Interviewer: What surface does this binder cover on its target, the antibiotic biosynthesis monooxygenase from Nevskiaceae?

The target sequence is: MSTTTRTGFAVVYQWRLKPGMEEQFRQAWEELTAILLATRGARGSRLHRTDNGHFVAYAQWPDQQTWERSCALHELDEKLSRRMLEAVEETWSPMLLTTVSDCLIPEHARHDRPDDTTH

The starting minibinder, 88 residues long, is: MKSPEEILEEAAEELKEKAKEDEEAKKYYEEMVELLREIKEGGDPEELKRKARKLSLKLAKKFPEHIFKYQFMAVKLVRFIEEVARRR

Here is the predicted structure of the unmutated complex.
Amino acid sequence: MSTTTRTGFAVVYQWRLKPGMEEQFRQAWEELTAILLATRGARGSRLHRTDNGHFVAYAQWPDQQTWERSCALHELDEKLSRRMLEAVEETWSPMLLTTVSDCLIPEHARHDRPDDTTH
Amino acid sequence: MKSPEEILEEAAEELKEKAKEDEEAKKYYEEMVELLREIKEGGDPEELKRKARKLSLKLAKKFPEHIFKYQFMAVKLVRFIEEVARRR
């Protein structure tokens, strides 16, 4: 193994939101996601809307243990969590995924972006 | 490695400590204990999963500093429900 794979695990989240609170949810979700990327080892996430209006996030992590350790930590900015949850009417249990094949193509062909930066 | 049941019992004990000085936390602790009892008795899995996600959302809203902890708890509740259902 000449390189370390950083995307072996993913979590899918699903919510139904209160009407009119979608932008509040998106803004808080983005800010919270940035904290996870900067401090908890998260490897990226996308937020989607389904055909029936639910919101779904696909979140990448190096492995399940890293995600679980993040879940056990006290949140640094509980106001963001409160603002996001204020928009939520119903939630589903997260779906845990182990990556078995990865055929994604980066949206921008990348030549040297520092994806493995450690600080 | 701790089982889903062991993890949930620890979560219930942590919530019990919060419940000593917070009436709303006491209400949610009692809901959690009752849910765990219903799971062990083998109730309807889909009804139990609905109760689990509702309780998890209430706890996350009550303790937003632990939002992801209660998402993790929801995963363990579903696993426990499914484990008991498989024994039937």

Designer: It covers a patch of helices, strands and connecting loops, using its third and fourth helices and the loop between them. Every structure and every shift in binding here is computed, with no measurement to confirm it.

Interviewer: The starting design is our first template, meaning the best so far. Binder E21 has no lasting contact, while V75 rests against target P94 and L96. Is binding predicted to be impaired by E21T with V75I?

Designer: Yes, severely, so the template stays. I75 also reaches target W67, while binder P64 loses its backbone hydrogen bond to target S81. These contacts hardly explain so large a drop.

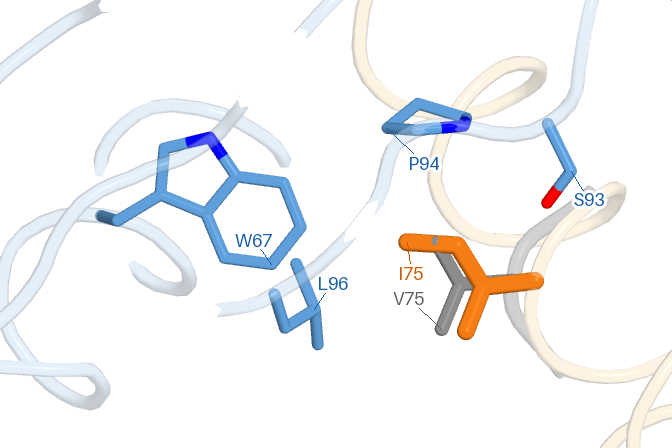
V75I, with the old side chain gray, the new one orange, and target W67, S93, P94 and L96 blue. Each close-up shows one of several predicted models, with close polar atoms joined by dashes; a bond that most other predictions lack is treated as absent in the text.

Interviewer: Binder F68 touches target L32, L36, C71 and E75, and binder F72 touches target W67, E68 and C71. Is the mutant with F68D and F72Y a stronger binder in the model?

Designer: Yes, it is predicted to be stronger and becomes the template. D68 meets target C71 and L76, while Y72 keeps the old ring's partners. More polar side chains may suit this partly polar patch, but neither edit can be credited alone.

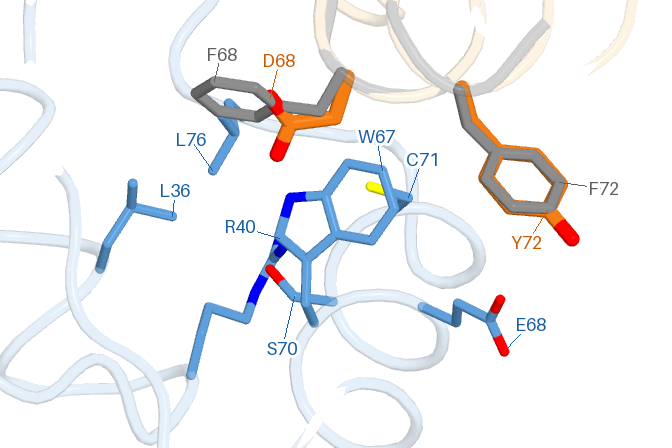
F68D and F72Y beside target L36, W67, E68, C71 and L76.

Interviewer: Binder E65 lies against target E78 and shares a backbone hydrogen bond with L76, while binder D68 touches target C71 and L76. With E65L and D68Y, is tighter binding expected?

Designer: No, predicted binding is weaker, and both are dropped. Y68 adds target L36, while L65 keeps target E78 but loses the backbone bond. Leucine may be a poor neighbor for that acid, though the tyrosine could also be responsible.

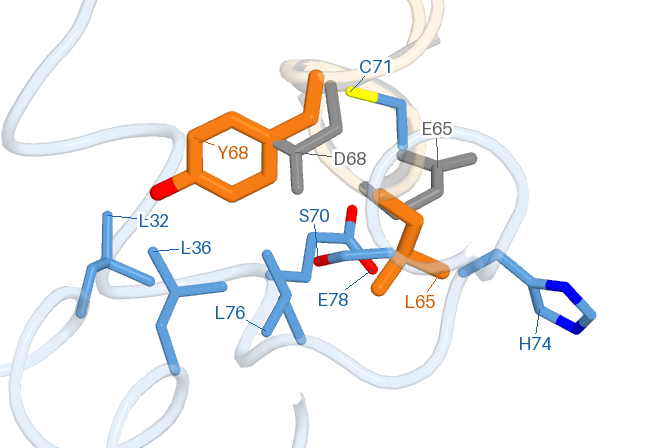
D68Y and E65L near target L36, C71, L76 and E78.

Interviewer: Binder Y28 has no lasting contact, E65 sits by target E78, and binder A74 touches and hydrogen bonds to target S93. Compared with the template, do Y28L, E65S and A74L improve binding?

Designer: Yes, predicted binding improves, and all three enter the template. S65 bonds backbone to backbone with target E75, and L74 rests on target S93. Binder A60 and I67 gain target L85 and M84, respectively. Removing a negative charge beside target E78 plausibly helps, but that edit isn't isolated.

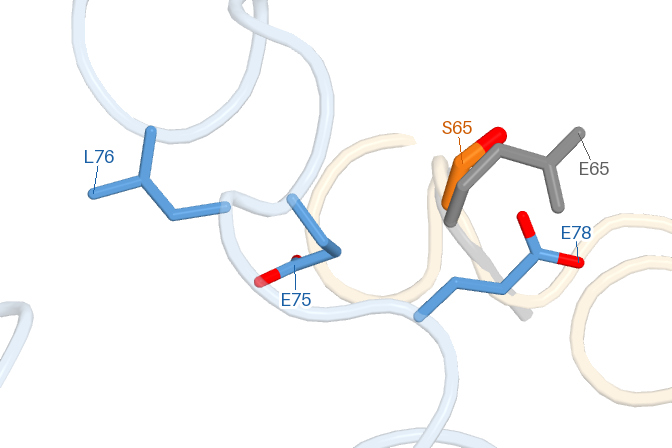
E65S alongside target E75, L76 and E78.

Interviewer: Binder L57 lies against target V88 and E90, and K69 shares a backbone hydrogen bond with target C71. In which direction do L57F and K69R push binding?

Designer: Downward, in the prediction, so neither stays. F57 meets target V88, E89 and T91, and R69 bonds to the backbone of target A72. Binder A60 and K61 both lose target L85, suggesting that the bulkier ring displaces the third helix.

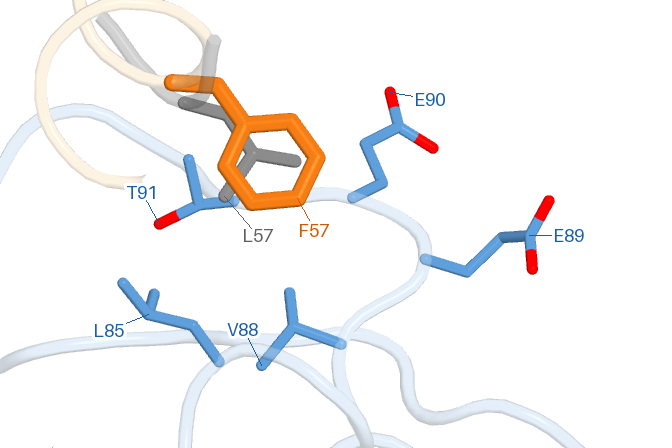
L57F among target L85, V88, E89, E90 and T91.

Interviewer: Binder S65 bonds to the backbone of target E75, and K76 grazes target E68. Is the mutant with S65N and K76Q likely to gain or lose affinity?

Designer: Likely neither; predicted affinity holds, and so does the template. N65 keeps the bond and touches target E78, while Q76 has no lasting contact. Another small, neutral, polar residue apparently serves at 65.

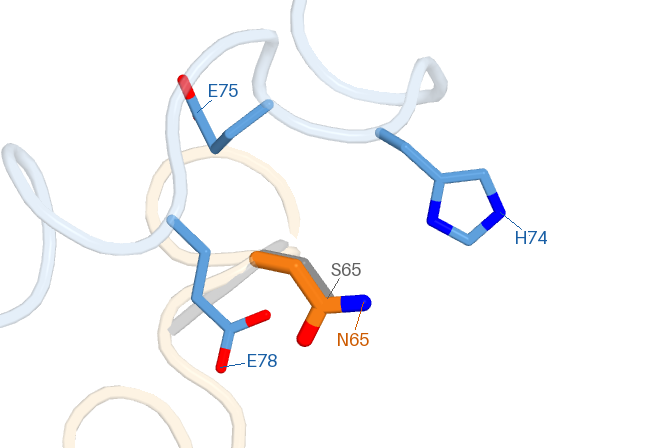
S65N next to target H74, E75 and E78.

Interviewer: Binder A60 and K61 both touch target L85, and K61 also bonds to the backbone of target V88, close to target K18. Is binding impaired by A60M with K61R?

Designer: No, it's predicted to be preserved, leaving the template unchanged. M60 still meets L85. R61 loses that contact but keeps the V88 bond, so arginine probably stands in for lysine as a hydrogen bond donor.

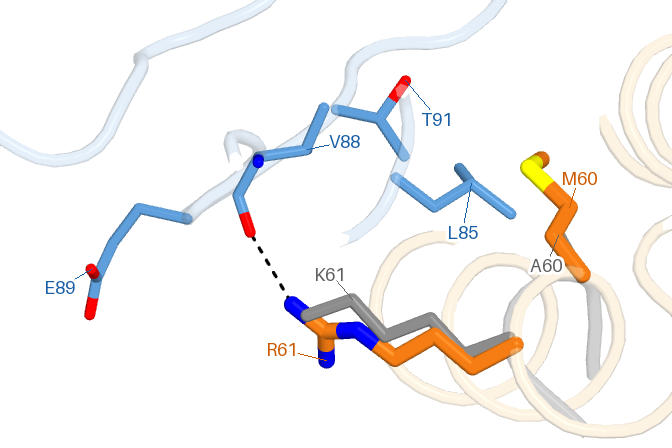
K61R and A60M facing target L85, V88, E89 and T91.

Interviewer: Binder R53 forms a salt bridge with target E90 and leans on W92. Binder D68 touches target C71 near E75, and binder Y72 covers target W67, E68 and C71. Do R53K, D68F and Y72F make a stronger binder?

Designer: No, an equivalent one by prediction, so they aren't kept. K53 and F72 retain those contacts, and F68 reaches target Y13, L36, C71 and E75. Both original phenylalanines return at no net cost, so their earlier replacement may matter less in this setting.

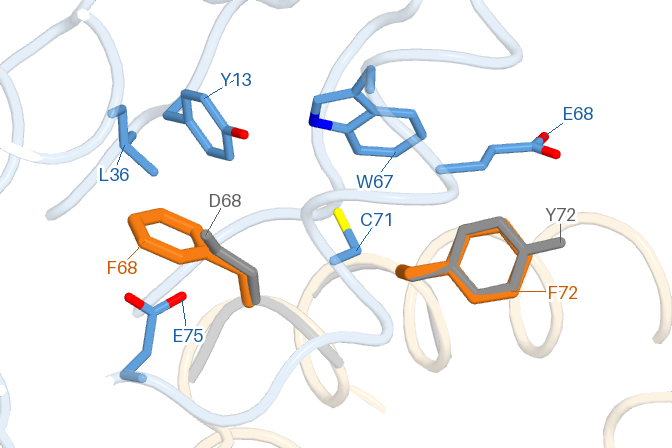
D68F and Y72F with target Y13, L36, W67, E68, C71 and E75.

Interviewer: Binder Y72 covers that same patch around target W67, and L74 rests on target S93. Does the mutant with Y72E and L74P bind more tightly than the template?

Designer: No, modelled binding is far weaker, and it is discarded. E72 still touches target W67 and C71 but brings its charge near target E68. P74 stays on S93, while binder Q71 trades target Y13 and P94 for a hydrogen bond to W15. Charge repulsion and proline distorting the fourth helix are both plausible causes.

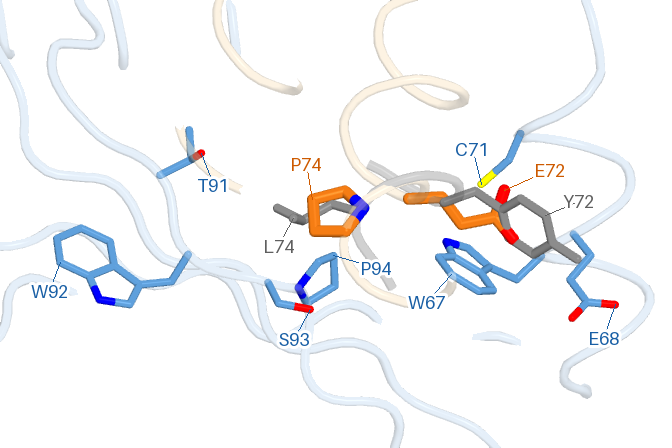
Y72E and L74P near target W67, E68, C71, S93 and P94.

Interviewer: Binder A60 touches target L85, and binder D68 and K69 both engage target C71. Compared with the template, do A60M, D68E and K69R improve binding?

Designer: No, predicted binding is on a par, so the template stands. The binder's new E68 forms a salt bridge with target R40 and a hydrogen bond with S70. M60 keeps L85, and R69 switches to the backbone of target A72. The new polar bonds may only repay the cost of shedding water.

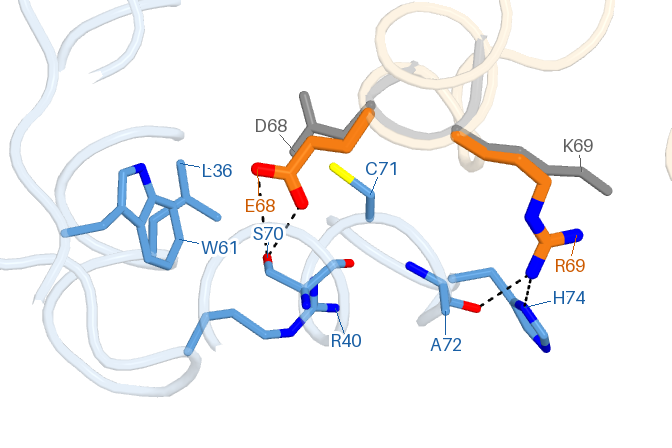
D68E and K69R beside target R40, S70, C71 and A72.

Interviewer: Binder A60 meets target L85, I67 nestles against target S81, M84 and L85, and R79 brushes target Q64 and L96. Which way do A60L, I67M and R79E push binding?

Designer: Nowhere; computed binding stays put, and none is kept. L60 holds L85, M67 exchanges S81 for target L76, and E79 just grazes L96. The patch around target M84 and L85 seems to accept various hydrophobic shapes.

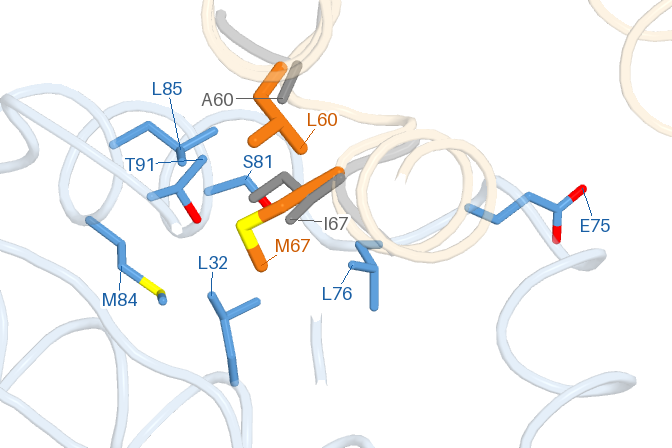
I67M and A60L among target L76, S81, M84 and L85.

Interviewer: With binder A60 on target L85 and K69 bonded to the backbone of target C71, are A60H and K69Y likely to gain or lose affinity?

Designer: They are predicted to lose affinity and are set aside. H60 keeps L85, but Y69 lies against target H74 without the backbone bond, and binder I67 loses target S81 and M84. Either ring might nudge this stretch out of place.

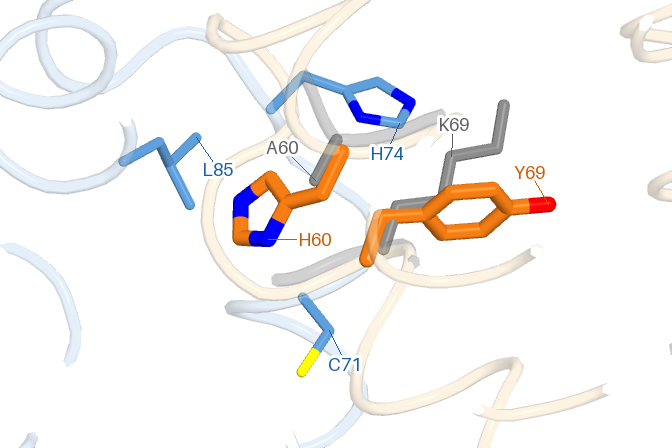
A60H and K69Y with target C71, H74 and L85.

Interviewer: Binder P64 touches target E78, S81 and R82, with a backbone hydrogen bond to S81. Binder Y72 covers target W67, E68 and C71. Is binding impaired by P64K with Y72N?

Designer: Yes, it's predicted to be impaired, so the template remains. K64 retains only R82, N72 loses target E68, and binder H66 moves from target H74 to R40, S70 and C71. Losing proline may loosen the loop, and asparagine offers less surface than a ring.

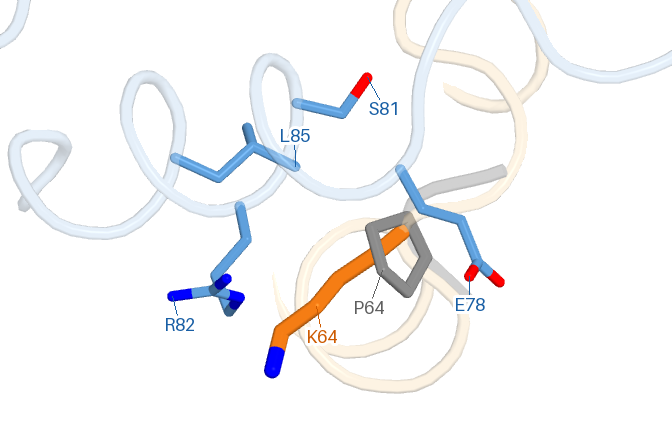
P64K facing target E78, S81, R82 and L85.

Interviewer: Binder R53 pairs with target E90 and leans on W92, while binder L57 touches target V88 and E90. Is the mutant with R53Q and L57Y a stronger binder?

Designer: No, it is predicted to be much weaker and is dropped. Q53 keeps W92 and bonds to the backbone of target T91, but the salt bridge is gone. Y57 bonds to the backbone of V88, while binder K61 loses its own bond there and its contact with target L85. Lost charge pairing and crowding could both contribute.

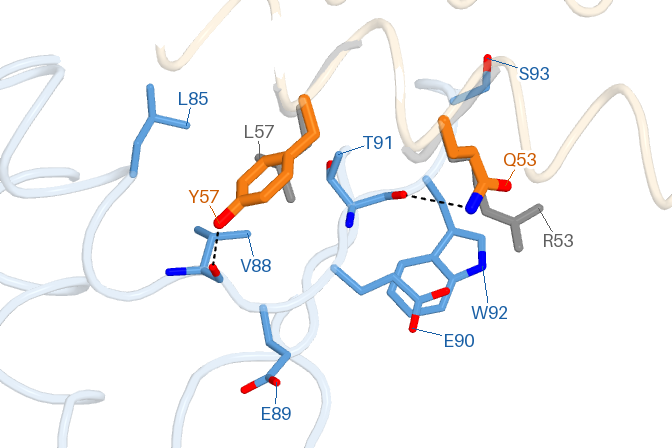
R53Q and L57Y along target L85, V88, E90, T91 and W92.

Interviewer: Binder K61 engages target L85 and V88 near K18, and binder I67 touches target S81, M84 and L85. Does the mutant with K61M and I67Y bind more tightly?

Designer: No, modelled binding is essentially unchanged, as is the template. M61 only brushes L85 and V88, while Y67 hydrogen bonds to target W15 and touches L76, M84 and L85. Those contacts, or relief from the like charge of target K18, may offset the lost V88 bond.

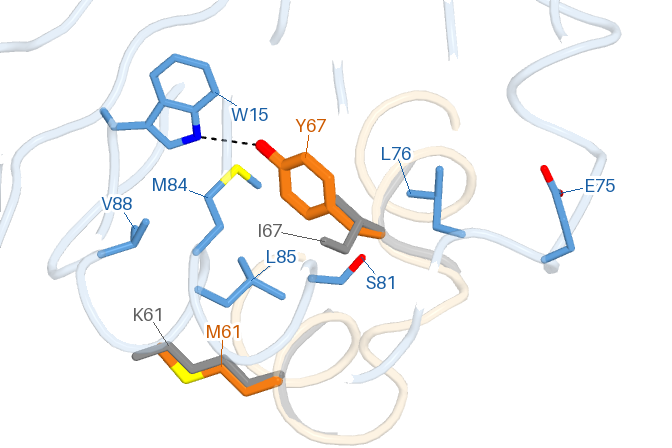
I67Y and K61M near target W15, L76, M84, L85 and V88.

Interviewer: Binder A60 touches target L85, and V75 touches target P94 and L96. Compared with the template, do A60S and V75I improve binding?

Designer: No, predicted binding is level, so neither is adopted. S60 keeps L85, I75 again adds target W67, and binder Y72 gains a hydrogen bond to target E68. Isoleucine looks acceptable here, so the first mutant's drop may reflect E21T or the different template.

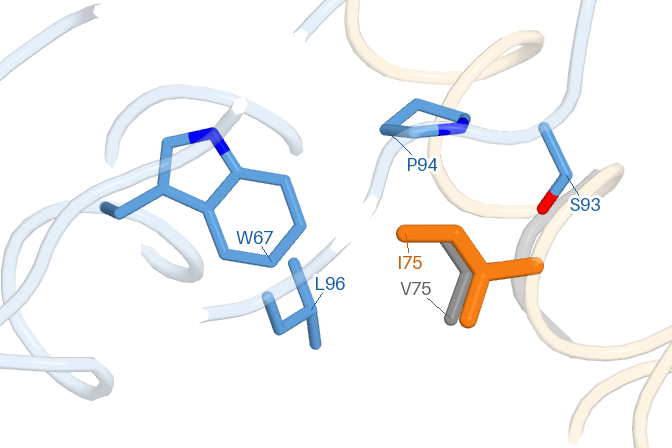
V75I beside target W67, S93, P94 and L96.

Interviewer: Binder H66 touches target H74, D68 touches target C71, and Q71 touches target Y13 and P94. In which direction do H66L, D68E and Q71M push binding?

Designer: In neither, by prediction, and the template stays. L66 keeps H74, binder E68 again bonds to target R40 and S70, and M71 only skims target Y13, T91 and P94. Gains at 68 may be small, or cancelled by looser packing at 71.

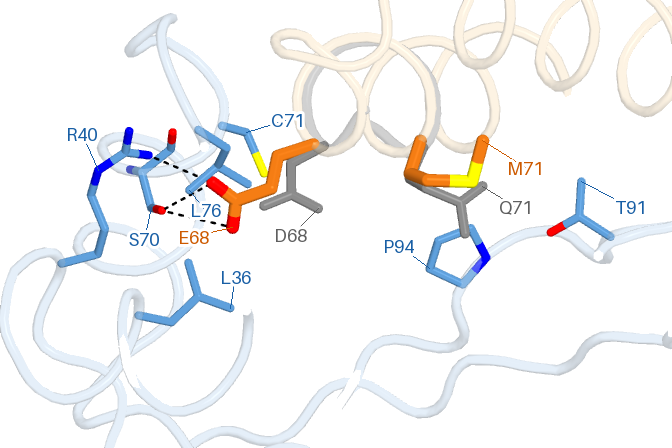
D68E and Q71M with target R40, S70, C71, L76, T91 and P94.

Interviewer: Binder Y72 covers target W67, E68 and C71, and binder L74 rests on target S93. Is the mutant with Y72K and L74Q likely to gain or lose affinity?

Designer: It is expected to lose a great deal and isn't kept. K72 has the same neighbors and Q74 adds target W92, while the binder's loop contacts shift and I67 loses target S81. Flexible polar chains may pack less well than a ring and a leucine, even with lysine beside an acid.

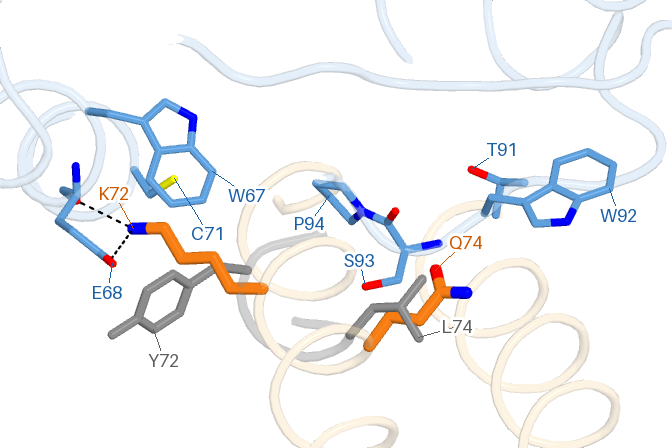
Y72K and L74Q near target W67, E68, C71, W92 and S93.

Interviewer: Which design comes out best overall?

Designer: The template carrying Y28L, E65S, F68D, F72Y and A74L. It is predicted to bind far better than the start, and its interface is modelled with confidence.

Its sequence is: MKSPEEILEEAAEELKEKAKEDEEAKKLYEEMVELLREIKEGGDPEELKRKARKLSLKLAKKFPSHIDKYQYMLVKLVRFIEEVARRR

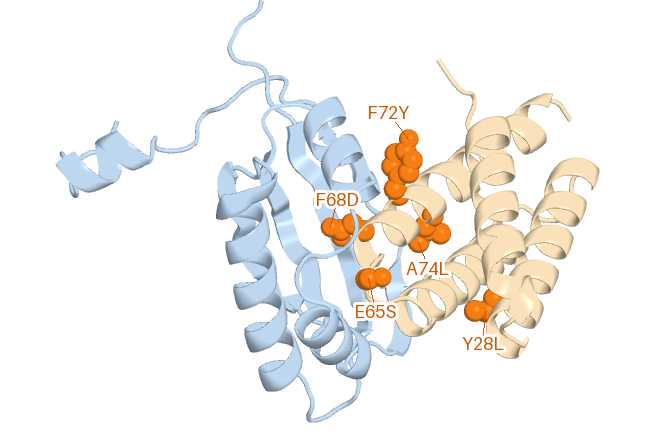
The final complex, with the target pale blue, the binder pale orange, and side chains that differ from the start as orange spheres.

Interviewer: What does this target want from a binder?

Designer: The edits come in groups, so each preference is an inference. On the binder's third helix, the predictions favor a positive residue at 53 for target E90 and leucine at 57 against target V88. In the loop, they favor proline at 64 against target S81 and a small, neutral, polar residue at 65 near target E75 and E78.

On the fourth helix, they favor a sizeable hydrophobic or aromatic residue at 67 for target M84 and L85, tyrosine or phenylalanine at 72 over target W67 and C71, leucine at 74 on target S93, and valine or perhaps isoleucine at 75 for target P94 and L96. Binder positions 60, 61 and 68 are more forgiving, and a salt bridge to target R40 brings no evident gain.

The predictions weigh against rings at 57, losing the charge at 53, trading the ring at 72 for a charged or polar chain, and proline or glutamine at 74.